Biochemist: The target is an MGMT family protein from a Bryobacteraceae bacterium, with this sequence: MKLEEFRAIVRCIERGQVMTYAQVAAAAGYPTGARQVVWSLKACPPDVPWHRVVGKGLEVRLSGLPGLEQITRLELEGWRVRGRKLVRLEEESQSQLKAPRTTRRKNAAKTW

The starting nanobody, numbered sequentially along its chain, is: QVQLQESGGGLVQPGGSLRLSCAASGRTSGPYMHSWFRQAPGKEREFVAVANFGIGLTFYADSVQGRFTVSRDDAKNTVYLQMNSLKPEDTAVYYCAIIELNRYSEETIYWGQGTQVTVSA

This is the structural model for those sequences.
Amino acid sequence: MKLEEFRAIVRCIERGQVMTYAQVAAAAGYPTGARQVVWSLKACPPDVPWHRVVGKGLEVRLSGLPGLEQITRLELEGWRVRGRKLVRLEEESQSQLKAPRTTRRKNAAKTW
Amino acid sequence: QVQLQESGGGLVQPGGSLRLSCAASGRTSGPYMHSWFRQAPGKEREFVAVANFGIGLTFYADSVQGRFTVSRDDAKNTVYLQMNSLKPEDTAVYYCAIIELNRYSEETIYWGQGTQVTVSA
Repeated sequence: MKLEEFRAIVRCIERGQVMTYAQVAAAAGYPTGARQVVWSLKACPPDVPWHRVVGKGLEVRLSGLPGLEQITRLELEGWRVRGRKLVRLEEESQSQLKAPRTTRRKNAAKTW
Repeated sequence: QVQLQESGGGLVQPGGSLRLSCAASGRTSGPYMHSWFRQAPGKEREFVAVANFGIGLTFYADSVQGRFTVSRDDAKNTVYLQMNSLKPEDTAVYYCAIIELNRYSEETIYWGQGTQVTVSA
């Protein structure tokens, strides 16, 4: 069982970052094991940041209270969630490519 | 995109050491992790190690803990797997991977082609 390997990989996800279930499975050498990743995170120890693992397209797949908890934690870590999808401002994406504000956003300057 | 090339494999006696290299060409557009895994013929792929060098975290499979170490040389864009106290059961093709974080696309995992490690008397 790859339970502990999936959890170990998830522990390496930094605050403000996310992986998909498929990426966690692939990083453990099981690229078809996304369902097993989901299972491994349902009852994981509290130090495993399960909320940083989302579905394809950066979508929250959990429903009900666990889904609400996941969204809440992600927003506290700097994500914006619209419906189920994690949204990142293009300016934040571009901050990895440049220092000053780009013109693709019309509002106040934001550099990272 | 990123292309990965493993090197440093070979034949070694039990108790010996090898250092594998995973050289990357190209750049990711954001944060990433490195992973090492291995596969012996006819067996499933086996996790070896994962590292997020940006935050200084690594994890190792129990079977290699204390014997293998992952490190990075940023100047060479290369990650290393130092393998000490090698055992016959470490014989496998070793692969490295880069996993880009925070990406909407599923095509965000890059794989090397592997390097053979053989541990035999």

Structural biologist: All the structures and outcomes here are computed predictions, with no binding measurements behind them.

Biochemist: What does S35R do in the nanobody's CDR1?

Structural biologist: It is predicted to be strongly deleterious. Ser35 rests against the target's Ala27 and hydrogen-bonds to its backbone. With arginine, the model finds no reliable binding mode, probably because a long, charged side chain cannot fit so close to that helix.

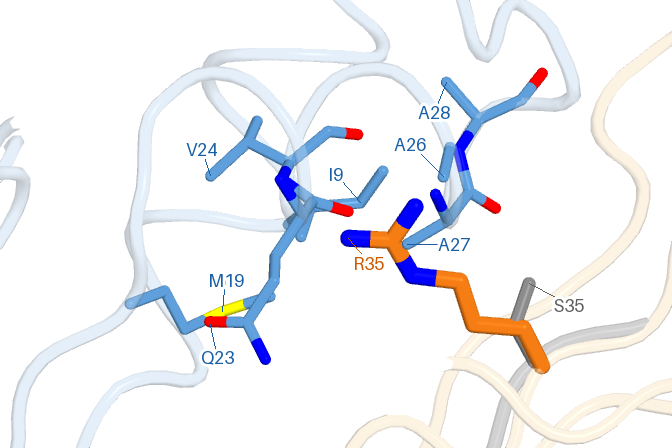
S35R overlaid on the earlier pose near target Ala26, Ala27 and Ala28, with the old side chain gray, the new one orange and target residues blue. In every panel, a dashed line is a polar contact in that particular model; some don't hold up in repeat predictions, and the text doesn't count them.

Biochemist: And N102D, in CDR3?

Structural biologist: Predicted affinity is lower. Aspartate keeps the asparagine's hydrogen bonds to the target's Val18 backbone and its contacts with Gln17 and Trp79, while trading packing against Arg88 for a salt bridge. That pairing may not repay the cost of stripping water from a charge.

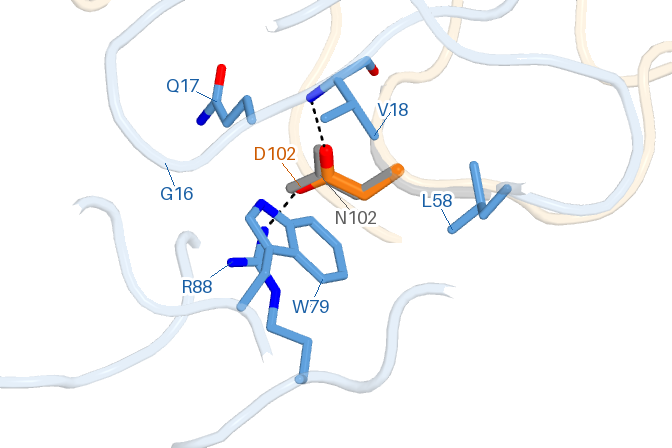
N102D with target Gln17, Val18, Trp79 and Arg88.

Biochemist: What about I109N, later in that loop?

Structural biologist: It is predicted to be neutral. Ile109 lies against the target's Gln23, whereas asparagine only grazes Gln23 and Ala26, so that hydrophobic contact seems to contribute little. The starting design remains the current lead.

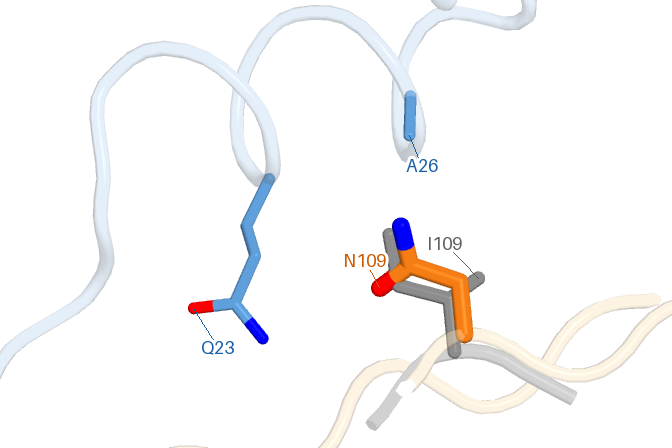
I109N beside target Gln23 and Ala26.

Biochemist: How does I99Y fare, at the start of CDR3?

Structural biologist: Predicted affinity is far lower. Ile99 fits against the target's Gln23 and Ala27, and tyrosine leaves the model without a convincing complex. The ring is presumably too bulky for the space beside this helix.

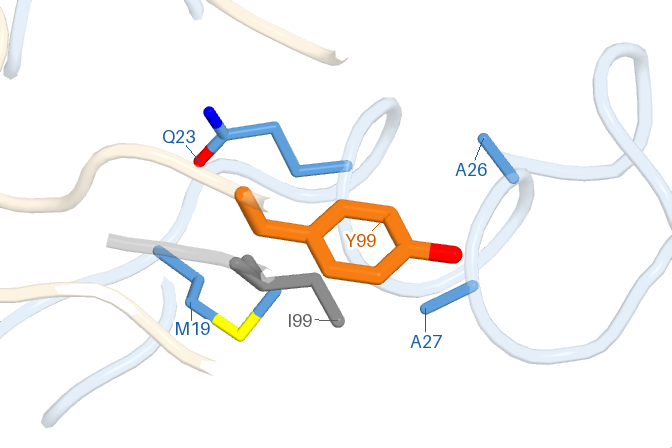
I99Y near target Met19, Gln23 and Ala27.

Biochemist: Suppose CDR3 carries E106S instead.

Structural biologist: That is predicted to be deleterious. Glu106 reaches the target's Lys56, while the shorter serine merely brushes Ala22 and Gln23. The nanobody's Ile109 picks up Ala26, but this apparently cannot replace an acidic side chain lying against a basic one.

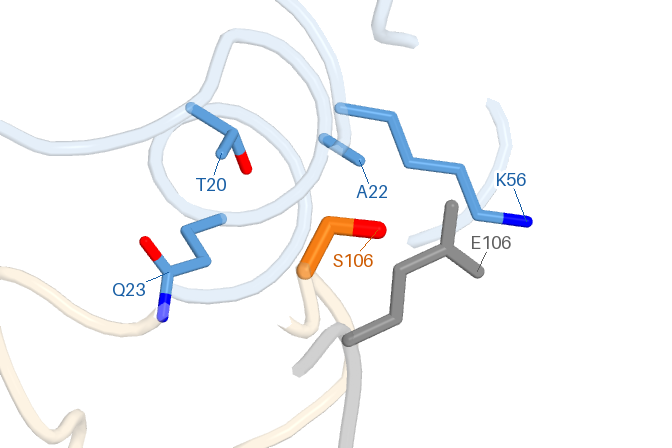
E106S with target Ala22, Gln23 and Lys56.

Biochemist: What happens with V50W in CDR2?

Structural biologist: The substitution is predicted to be severely deleterious. Val50 meets Ile9 on the target's first helix, a compact hydrophobic pairing. Tryptophan gives no dependable pose, suggesting that its large ring holds the surfaces apart.

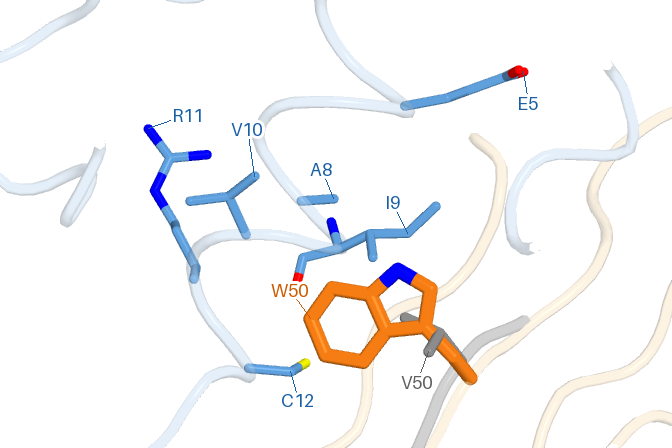
V50W overlaid on the earlier pose near target Ala8, Ile9 and Cys12.

Biochemist: And E107F, back in CDR3?

Structural biologist: Predicted affinity is higher, and this variant becomes the current lead. Glu107 has no persistent partner, whereas phenylalanine lies across the target's Met19, Gln23 and Ala26. Covering that largely nonpolar patch plausibly explains the gain.

The nanobody also shifts. Its Pro31, Phe37 and Val50 gain contacts with the target's Glu14, Ala28 and Ala8, respectively, while its Met33 leaves Met19 and its Ser35 loses both packing and hydrogen bonding to Ala27.

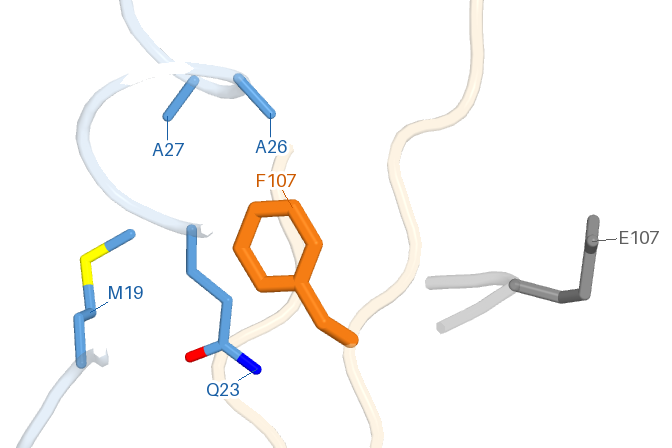
E107F with target Met19, Gln23 and Ala26, the old binder overlaid on the new pose.

Biochemist: With Phe107 in place, what does F59N do in CDR2?

Structural biologist: It lowers predicted affinity. Phe59 spans the target's Ala8, Arg11 and Cys12, and the smaller, polar asparagine loses Cys12. The nanobody's Phe47 gains Ala8, and its Val2 and Thr28 touch the target's terminal Trp112, but these apparently do not make up for the ring.

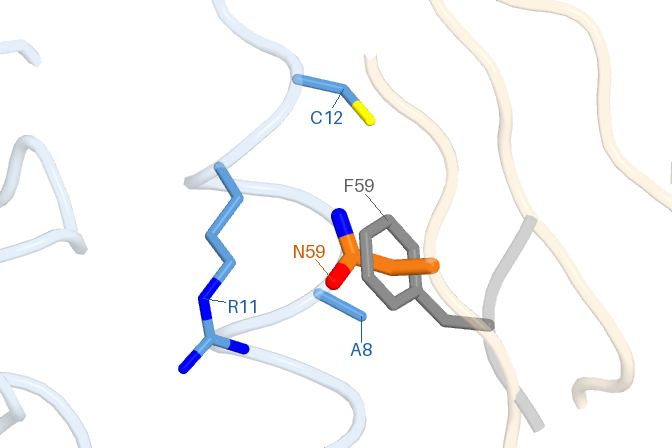
F59N against target Ala8, Arg11 and Cys12.

Biochemist: And serine there, F59S?

Structural biologist: This too is predicted to be deleterious. Serine retains only the target's Ala8, and the nanobody's Pro31 loses Glu14. New contacts with the target's tail, at Thr111 and Trp112, bring no rescue. Both variants suggest that this stretch of helix favors a broad, nonpolar cover.

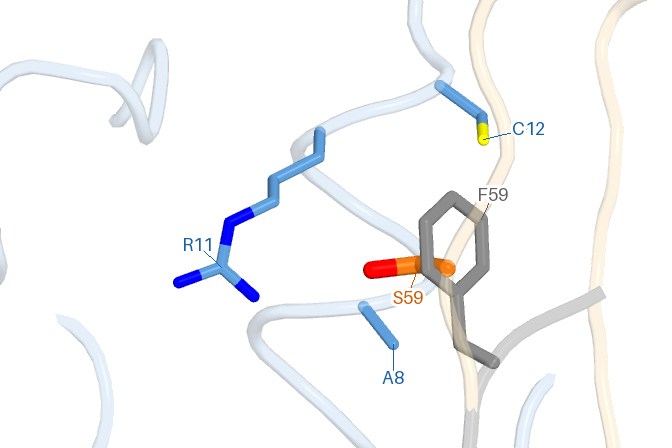
F59S against target Ala8, Arg11 and Cys12.

Biochemist: How does V50L compare with the current lead?

Structural biologist: Its predicted affinity is lower. Leucine touches the same target residues as valine, Ala8, Ile9 and Cys12, so the local contacts do not explain the drop. Elsewhere, CDR3 gains hydrogen bonds to the target's Val18 and Arg88, but the nanobody's Asn52 stops packing against Glu14. The longer side chain may nudge CDR2 out of place.

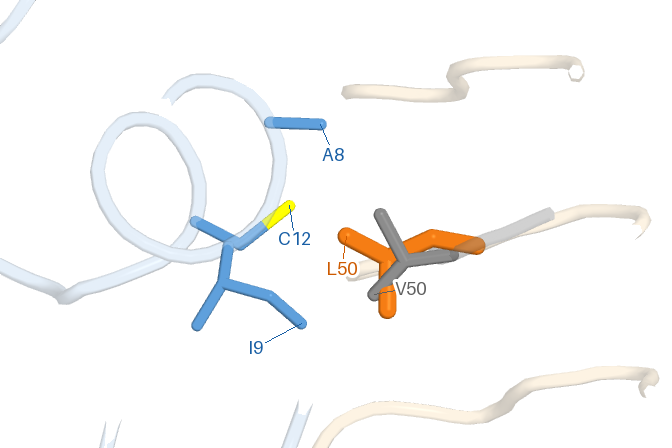
V50L with target Ala8, Ile9 and Cys12.

Biochemist: What about adding a hydroxyl with F107Y?

Structural biologist: That is predicted to be strongly deleterious. Phe107 sits on the target's Met19, Gln23 and Ala26, yet tyrosine yields no trustworthy complex. The hydroxyl may lack room or a hydrogen-bonding partner, though without a pose this remains a guess.

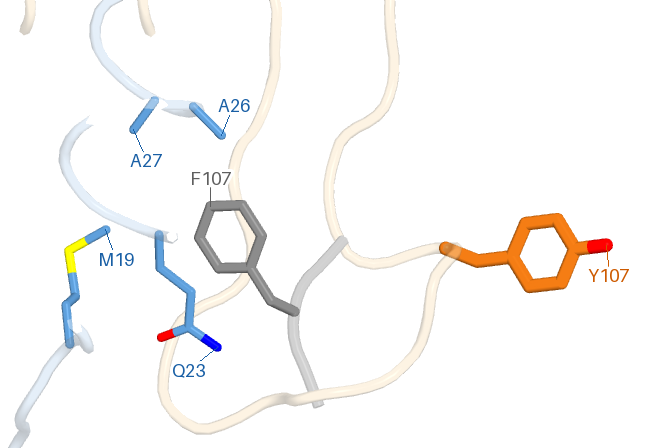
F107Y overlaid on the earlier pose near target Met19, Gln23 and Ala26.

Biochemist: What does M33R do in CDR1?

Structural biologist: Predicted affinity falls sharply. Met33 nestles among the target's Ile9, Cys12 and Ile13, and with arginine the model cannot place the nanobody reliably. Both side chains are long and flexible, so the likely problem is a charge in hydrophobic surroundings.

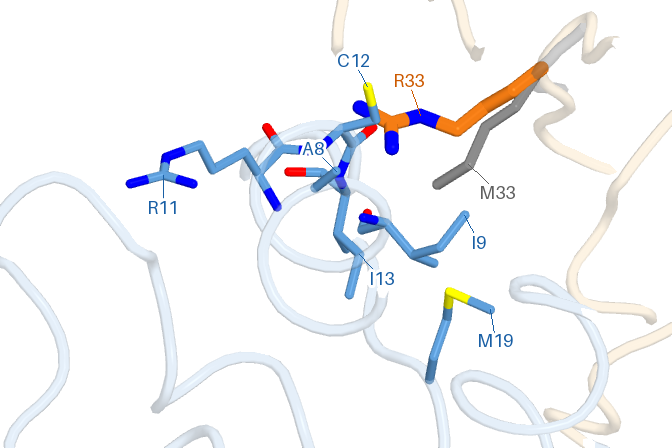
M33R overlaid on the earlier pose near target Ile9, Cys12 and Ile13.

Biochemist: And N52Y in CDR2?

Structural biologist: It is predicted to be highly deleterious. Asn52 fits against the target's Cys12 and Glu14, hydrogen-bonding to the backbone of the former and to the latter. No credible pose emerges with tyrosine, which probably cannot reproduce the small amide's close-range bonds.

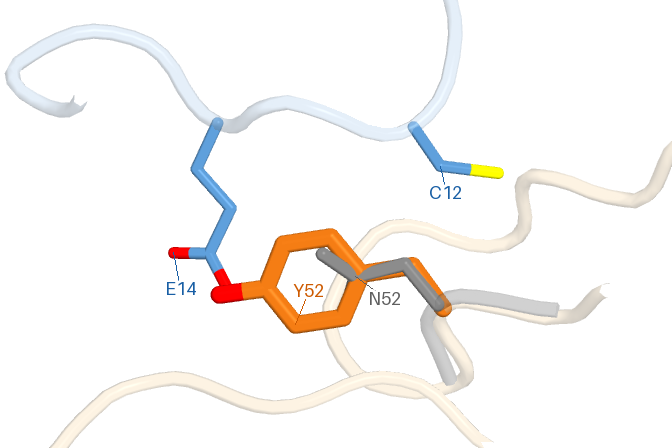
N52Y overlaid on the earlier pose near target Cys12 and Glu14.

Biochemist: What if CDR3 loses a charge through R103S?

Structural biologist: Predicted affinity is much lower. Arg103 lies against the target's Arg88 despite their like charges, while serine only skims Gln23 and Leu58. The nanobody shifts, gaining contacts with the target's Ala27 and Gln17, but its Pro31 and Asn52 both lose Glu14. The arginine's packing may help hold the whole pose, outweighing any repulsion.

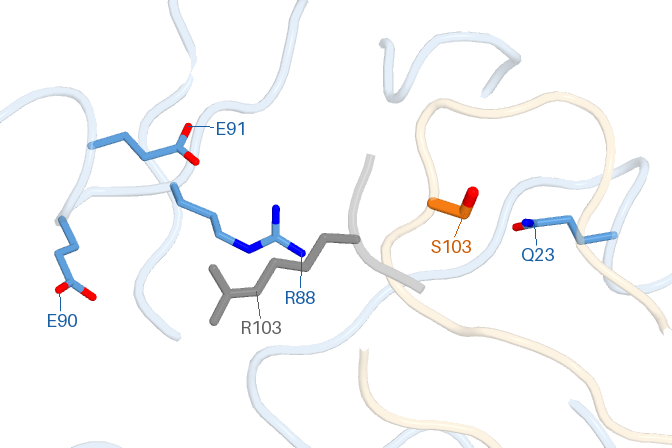
R103S with target Gln23, Arg88 and Glu90.

Biochemist: How about V50T, which keeps valine's shape?

Structural biologist: The effect is predicted to be severely deleterious, with no well-defined complex. Threonine puts a hydroxyl in place of a methyl where valine meets the target's Ala8, Ile9 and Cys12. Taken with leucine and tryptophan, this suggests that the site needs both compact size and nonpolar chemistry.

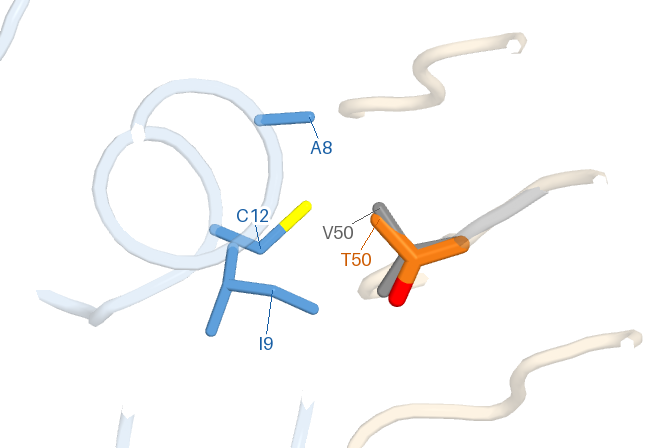
V50T overlaid on the earlier pose near target Ala8, Ile9 and Cys12.

Biochemist: What does P31S do in CDR1?

Structural biologist: It is predicted to be beneficial, so Ser31 joins Phe107 in the current lead. Proline simply rests against the target's Glu14 and Gln17, whereas serine hydrogen-bonds to Glu14, which likely suits this polar loop better. The nanobody's Leu101 also gains contact with Gln17, and the backbone of its Arg103 hydrogen-bonds to the target's Arg88.

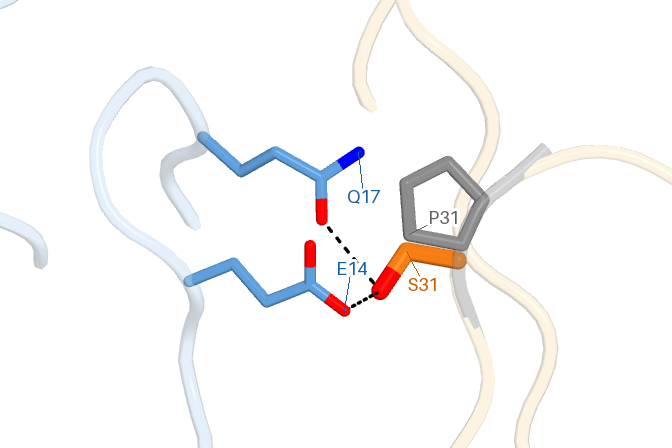
P31S beside target Glu14 and Gln17.

Biochemist: And L57K in CDR2?

Structural biologist: Predicted affinity rises, and the substitution is carried forward. Leucine and lysine alike make only glancing contact with the target's Arg11 and Cys12. The nanobody's Arg103 gains packing against the target's Arg88, but that is in another loop, and the contacts offer no clear explanation.

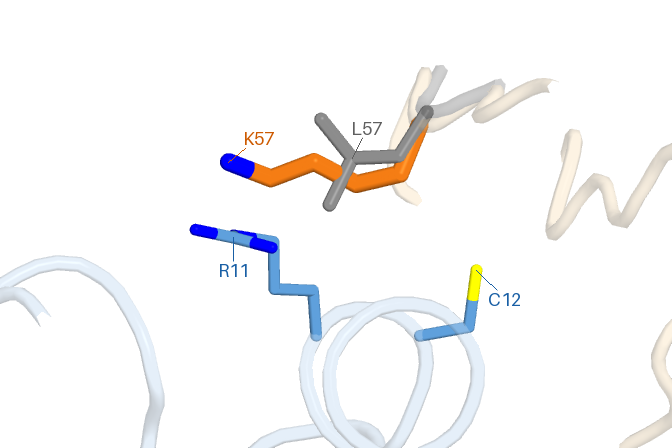
L57K near target Arg11 and Cys12.

Biochemist: Which design comes out best overall?

Structural biologist: The one carrying P31S/L57K/E107F, with a confidently modelled interface and far higher predicted affinity than the start. Its sequence is: QVQLQESGGGLVQPGGSLRLSCAASGRTSGSYMHSWFRQAPGKEREFVAVANFGIGKTFYADSVQGRFTVSRDDAKNTVYLQMNSLKPEDTAVYYCAIIELNRYSEFTIYWGQGTQVTVSA

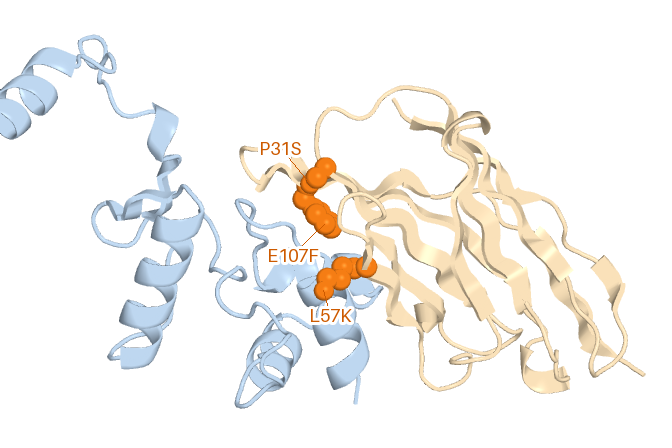
The final complex, with the target pale blue, the nanobody pale orange and the side chains changed by P31S/L57K/E107F as orange spheres.

Biochemist: So what does this target want from a binder?

Structural biologist: The predictions favor closely fitted nonpolar side chains over its helices. The nanobody's Met33, compact Val50 and aromatic Phe59 cover the target's stretch from Ala8 to Ile13. Its Phe107 covers Met19, Gln23, Ala26 and Ala27, with Ile99 alongside on Ala27.

At the target's loop, small hydrogen-bonding residues are favored. In the final model, the nanobody's Asn52 bonds to Cys12 and Glu14, and its Ser31 now bonds to Gln17. Its long Arg103 lies against the target's Arg88 and forms a salt bridge with Glu90. Lysine is preferred to leucine at nanobody position 57, for unclear reasons. In the starting pose, Asn102 and Glu106 do better than their replacements, while position 109 tolerates asparagine.

On the nanobody, the predictions argue against arginine at 33 or 35, bulky rings at 50, 52 or 99, an added hydroxyl at 50 or 107, even leucine at 50, and small polar replacements at 59 or 103.